# Substitutions at the interface between a nanobody and a transcriptional regulator

The target was a transcriptional regulator with the sequence: MDDPKLNVWHLAILTAILNLGYMQGERQRIKVSRRKLMLLSHINTLPTYHKYFKQLQDLGYIKYMPSYHPGYRSEVELYQERLSHN

The starting nanobody, numbered sequentially along its chain, was: QLQLVESGGGLVQAGGSLRLSCTASGRPVVIGWFRQGPGKEREFVALITWRNGATYYADSVKGRFTISRDNAKNTLYLQMNSLKSEDTAVYYCAAAGLDTDTGRMAFYWGKGTRVTVSS

Folding the sequences together gives this model.
């Protein structure tokens, strides 16, 4: 059960991040907000969003970099978990 | 460094079908399709994970489009059925894969293939 299998909620959040990256012209570090990601992923409840967003981090697909300043956007970096067979 | 080459676009009548292909030069982690219609911003269509084949679709295409991949040919497909005029767009293959310069994932985009749906 160690195979990192993604479900529809994970893919919805990844798609939201990819959309934001395209709109920003960014390939690796993408400015995000909880509100925008929930809107673009169509995840309407905070507990559901938080669960699957955290799982993407734990599985090594993204790294979250929060902002300490009001009005500035947090960032997500796309990241691939180290693949032992690569 | 990952290269994506789309093909299969063309002119098709409303209600018709078309299959797009995207050949990848390397192994993506996540790969899929975006599209950009006339005067519109690029929008998500469908996504698939390369290893385990999990899929996700935009609501506007669910039930009409099917994403799939052939690992042996390193090729992504989009089967488009029941096409509508609003599906007219340039379709872009897009992937997340390893950027060897940074050791991290990055986005990669193809140059696109045009689909025109006539009434």
């Amino acid at each position: 059960m160690d195979d990192p299998k993604l479900n529809v909620w994970h893919l919805a959040i990844l798609t939201a991040i990819l959309n934001l990256g395209y709109m920003q012209g960014e390939r690796q570090r993408i400015k995000v907000s909880r509100r925008k990601l929930m809107l673009l992923s169509h995840i309407n409840t905070l507990p559901t969003y938080h669960k699957y967003f955290k799982q993407l981090q734990d599985l090594g697909y993204i790294k979250y970099m929060p902002s300490y300043h009001p009005g500035y956007r947090s960032e997500v970096e796309l990241y691939q978990e180290r693949l032992s067979h690569n | 460094q990952l290269q994506l080459v789309e093909s299969g676009g063309g002119l098709v009548q409303a209600g018709g079908s078309l299959r797009l292909s995207c050949t990848a030069s390397g192994r993506p982690v996540v790969i899929g399709w975006f599209r950009q219609g006339p005067g519109k911003e690029r929008e998500f269509v469908a996504l698939i994970t390369w290893r385990n084949g999990a899929t996700y679709y935009a609501d506007s295409v669910k039930g009409r489009f099917t994403i799939s991949r052939d690992n042996a040919k390193n090729t992504l497909y989009l089967q488009m059925n029941s096409l509508k005029s609003e599906d007219t767009a340039v379709y872009y293959c897009a992937a997340a894969g390893l950027d060897t310069d940074t050791g991290r994932m990055a986005f990669y985009w193809g140059k696109g293939t045009r689909v025109t749906v006539s009434s």

All structures and outcomes described here came from computational prediction, and none was measured in an experiment.

## CDR3 and CDR1

The first variant combined V29I in CDR1 with F107P in CDR3 and was predicted to be strongly deleterious. In the starting design, which served as the baseline, V29 rested against target Y61. F107 lay among target I17, L18, R27, I30 and L78, and its backbone hydrogen-bonded to that arginine. The variant could not be placed reliably. Proline lacks an amide hydrogen and may have disrupted the backbone pairing, although its effect was not isolated.

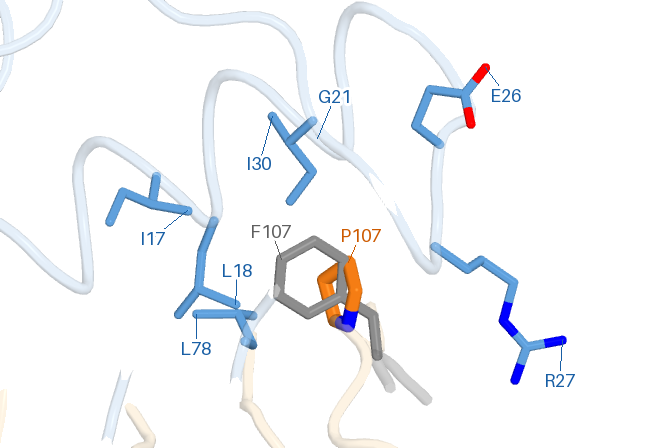
F107P is shown near target I17, L18, R27, I30 and L78, with the old side chain gray, the new one orange and target residues blue. These views use one predicted model apiece and draw its polar contacts as dashes; the text counts only contacts that most of the models share.

A106D and Y108E, on either side of binder F107, were together expected to hurt severely. A106 had packed against target Q28, while Y108 had only grazed target R27. No dependable pose emerged, but two new carboxylates may have been hard to accommodate beside a largely hydrophobic contact.

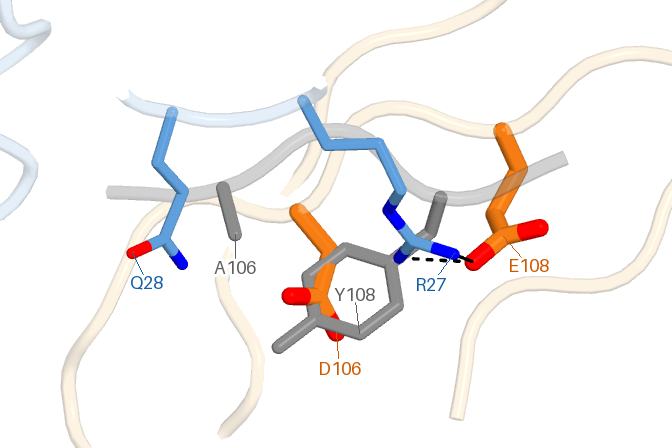
A106D and Y108E are shown with target R27 and Q28.

Pairing M105L with F107P was also predicted to be highly deleterious. Binder M105 had lain along target L78, Y79 and Q80, and the new arrangement was unresolved. Proline was common to this variant and the first, which made it the likelier cause.

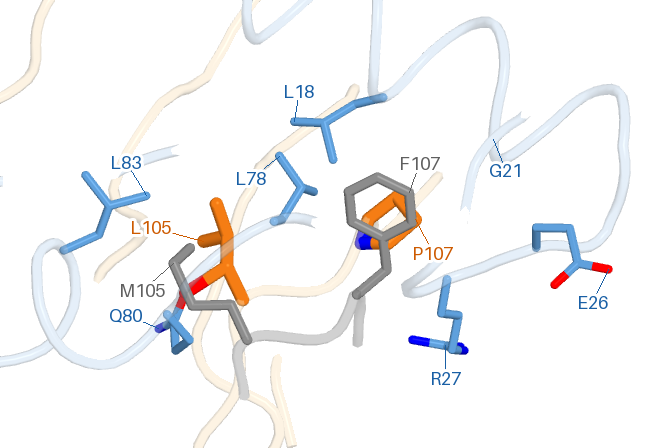
F107P and M105L appear beside target L18, R27, L78 and Q80.

For V29N with M105V, the prediction was again strongly deleterious, with no trustworthy pose. A polar asparagine may have suited target Y61 poorly, or the short, branched valine may have failed to span target L78 to Q80.

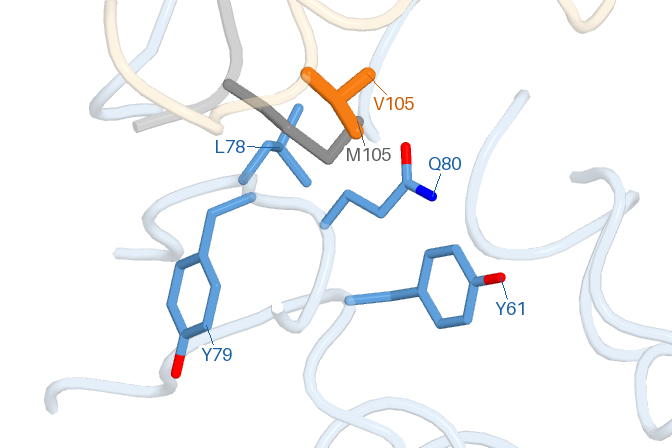
M105V is shown against target Y61, L78, Y79 and Q80.

## The CDR2 region and the contact with target E77

N52E in CDR2 and Y56I just beyond it were jointly expected to hurt. N52 had skirted target P4, K5 and L6, whereas Y56 had covered the helical target residues V8, L11 and A12. Losing that broad aromatic surface was a plausible cost, though the variant's placement was uncertain.

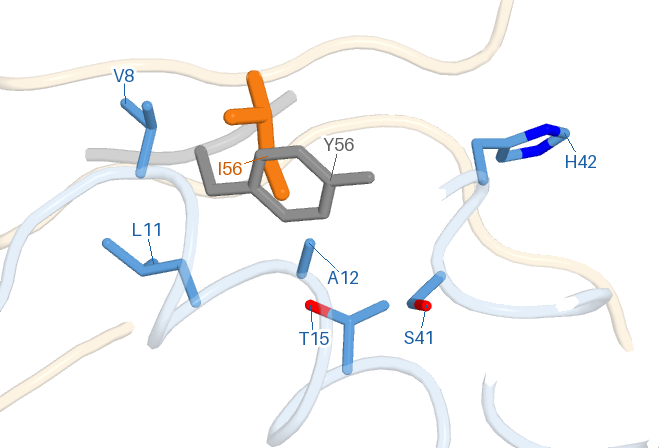
Y56I is shown with target V8, L11, A12 and T15.

The combination of R27Y in CDR1 and R104S in CDR3 was predicted to be deleterious. Binder R27 had scarcely reached target N86, but R104 had formed a salt bridge with target E77. No reliable complex was obtained, so loss of this charge pair was only a likely explanation.

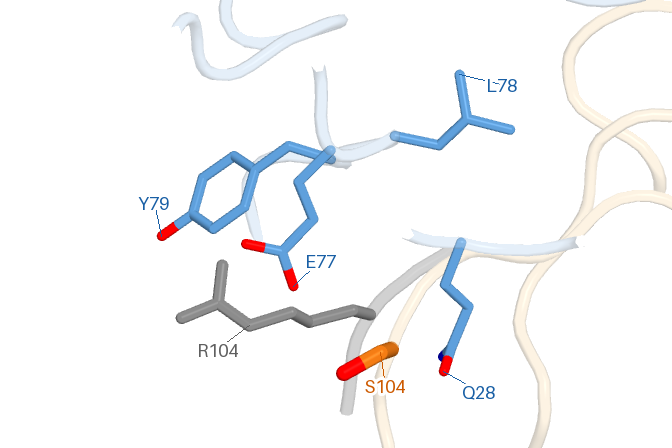
R104S appears alongside target Q28, E77, L78 and Y79.

On its own, A54W in CDR2 was expected to hurt. The alanine had made marginal contact with target L6 and L11. Tryptophan may have been too bulky for that space, but no confident model was available to confirm a clash.

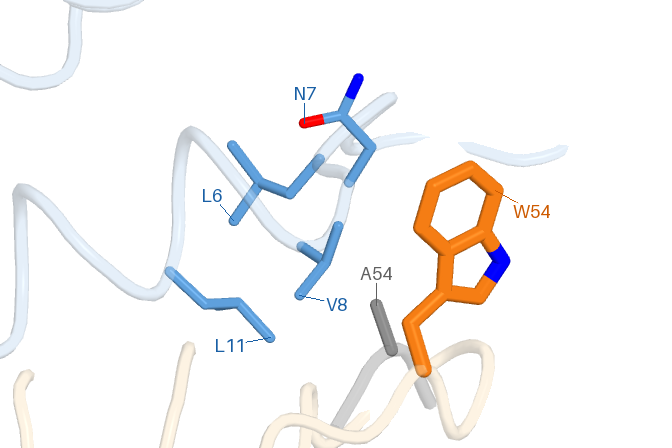
A54W is shown near target L6, N7, V8 and L11.

The single substitution R104D was predicted to be strongly deleterious and left the pose undefined. It replaced the positive partner of target E77 with a negative charge. Together with the milder result for the serine-containing variant, this suggested that removing the attraction was costly and adding repulsion more so.

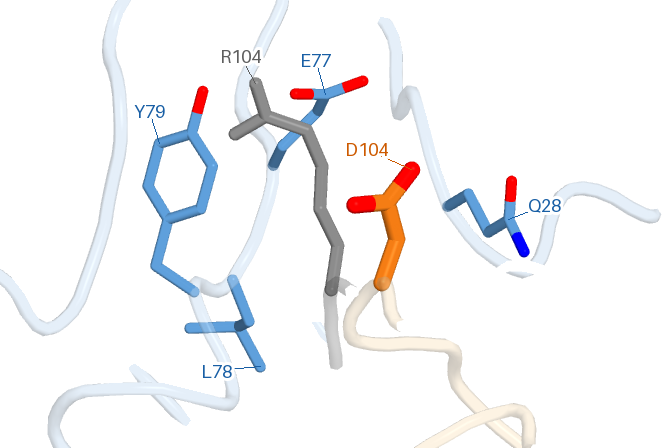
R104D is shown with target Q28, E77, L78 and Y79.

## The hydrophobic patch and the target's acidic N-terminus

F107I was predicted to be beneficial and became the new baseline. Isoleucine kept the packing against target L18, R27 and L78 and the backbone hydrogen bonds to R27, while giving up target I17 and I30. The contacts alone did not explain the gain, although a compact aliphatic side chain may have fitted more easily than the ring.

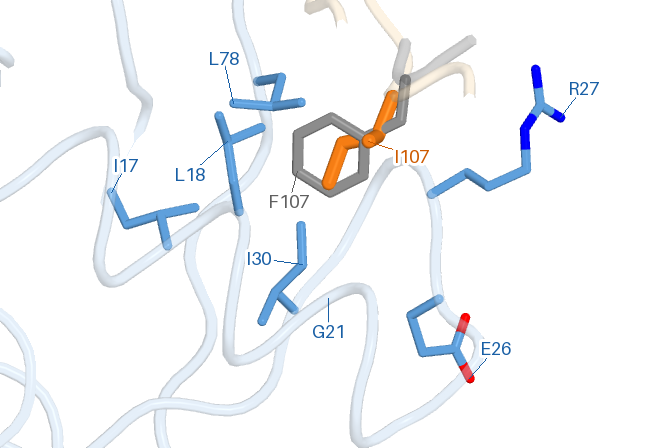
F107I is shown among target I17, L18, R27, I30 and L78.

On this baseline, R51K in CDR2 was predicted to be neutral and was not retained. Lysine preserved the arginine's salt bridge with target D3 and also touched target D2, so the two cations appeared interchangeable.

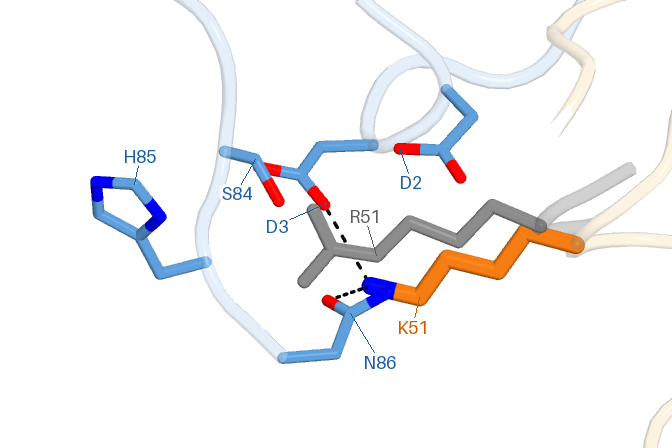
R51K appears with target D2, D3 and S84 to N86.

R51F, at the same position, was expected to hurt. Phenylalanine still lay against target D3 but could not pair with its charge. A nonpolar ring was probably a poor neighbour for this acidic segment.

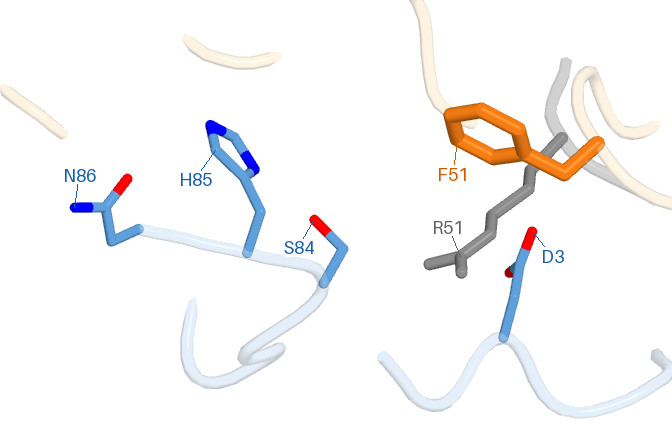
R51F is shown near target D3 and S84 to N86.

## The surface around target L78 and Q80

Introducing T102E and M105L into CDR3 was expected to help, and both were carried forward. Position 102 lost its hydrogen bond to target Q28, and the glutamate only brushed target R82. L105 kept the methionine's contacts with target L78, Y79 and Q80 and added a main-chain hydrogen bond to L78. Binder G103 also paired with the backbone of target Q80, and I107 reached target I30. The loop may have settled more closely along the target strand, but neither substitution could be credited alone.

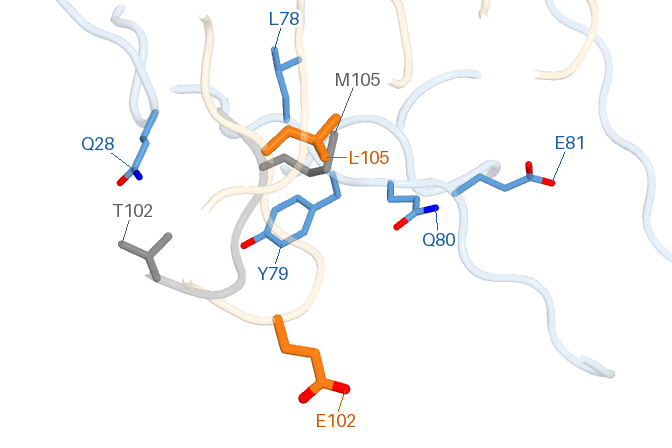
M105L and T102E are shown with target Q28 and L78 to E81.

N52S in CDR2 with L98I in CDR3 was predicted to be deleterious. Serine touched target P4 without reproducing the asparagine's hydrogen bond to its backbone, and residue 98 shifted from target Q80 to L83. Binder V29 and G103 also lost their contacts with target Q80, as did R104 with target Y79. Changes in either loop could have been responsible.

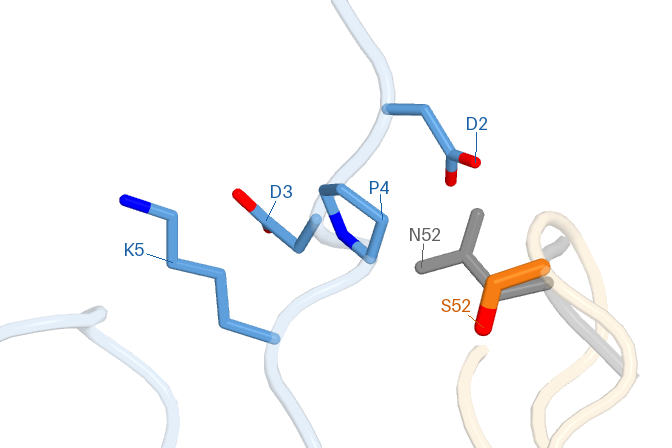
N52S is shown beside target D2, D3, P4 and K5.

A96I, near the start of CDR3, was expected to help and joined the baseline. Alanine had hardly reached target L18 and L78, whereas isoleucine packed against both and against L14. Binder V30 gained contacts with target L11 and L14, and L47 with target L18. Filling this hydrophobic space apparently outweighed the loss of the hydrogen bonds from binder N52 and G103 and of the contact between V29 and target Q80.

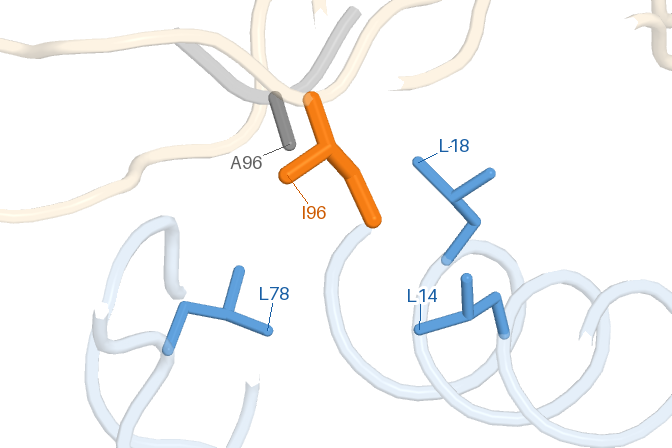
A96I appears among target L14, L18 and L78.

## CDR2 and the end of CDR3

T49A and R51E, both in CDR2, were together predicted to be beneficial and were kept. Alanine retained the threonine's contact with target L6 but not with L11, and E51 made no persistent contact in place of the salt bridge to target D3. Binder L47 also parted from target L18, and N52 from target K5. These losses did not account for the improvement. The salt bridge was evidently dispensable in this pairing, although T49A may have masked a cost of removing it.

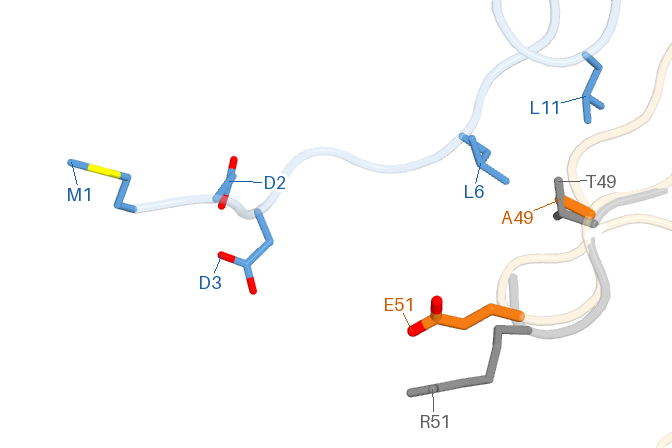
T49A and R51E are shown with target D2, D3, L6 and L11.

Y108F was predicted to be neutral, so the baseline kept its tyrosine. Either ring made only glancing contact with target R27, suggesting that the hydroxyl mattered little. A new salt bridge between binder D99 and target R27 brought no evident advantage.

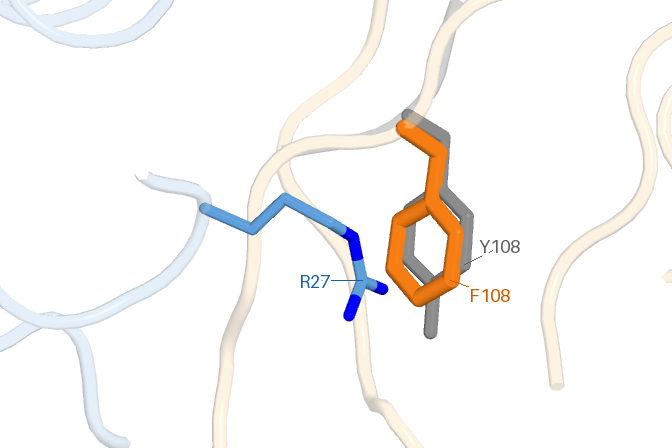
Y108F is shown next to target R27.

I107D was expected to hurt greatly. Isoleucine had packed against target L18, R27 and L78, and the aspartate variant could not be positioned with confidence. Because aspartate retains its backbone amide hydrogen, the likely penalty was burying a charge where nonpolar phenylalanine and isoleucine had both fitted.

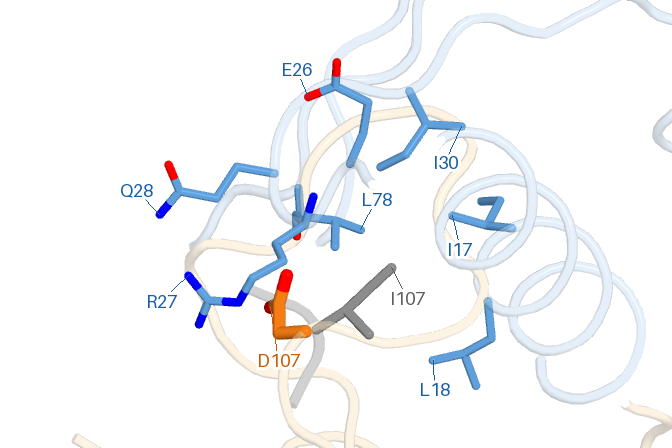
I107D, laid onto the earlier design's pose, is shown with target I17, L18, R27, I30 and L78.

## The interface as a whole

The best design carried T49A, R51E, A96I, T102E, M105L and F107I. It was predicted to be far better than the start, with a confidently modelled interface, and its sequence was: QLQLVESGGGLVQAGGSLRLSCTASGRPVVIGWFRQGPGKEREFVALIAWENGATYYADSVKGRFTISRDNAKNTLYLQMNSLKSEDTAVYYCAAIGLDTDEGRLAIYWGKGTRVTVSS

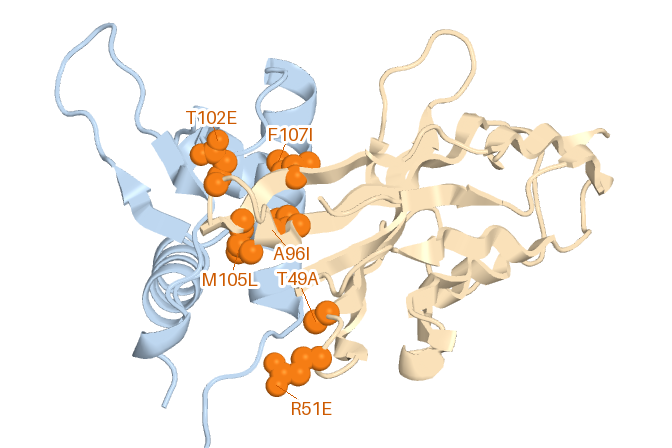
The whole final complex is shown with the target pale blue, the binder pale orange and the side chains that differ from the start as orange spheres.

The predictions favored a binder that covered target L14, L18 and L78 with aliphatic CDR3 side chains. Isoleucine was preferred to alanine at position 96 and to phenylalanine at 107, where the backbone also paired with target R27. Binder L105 extended this surface across target Y61 and L78 to Q80, and the positive charge of R104 complemented target E77. Around this centre, nonpolar and aromatic binder residues V30, F34, F44, L47, Y56 and W109 lined the target helix from V8 to Y22, although most were never varied.

The predictions disfavored aspartate at binder positions 104 and 107, tryptophan at 54 and phenylalanine at 51. Less directly, paired substitutions argued against proline at 107, valine at 105, acidic residues at 106 and 108, and loss of the ring at 56. Overall, they favored close hydrophobic packing, an intact backbone pairing at 107 and arginine at 104, while allowing more freedom of charge near the target's N-terminus.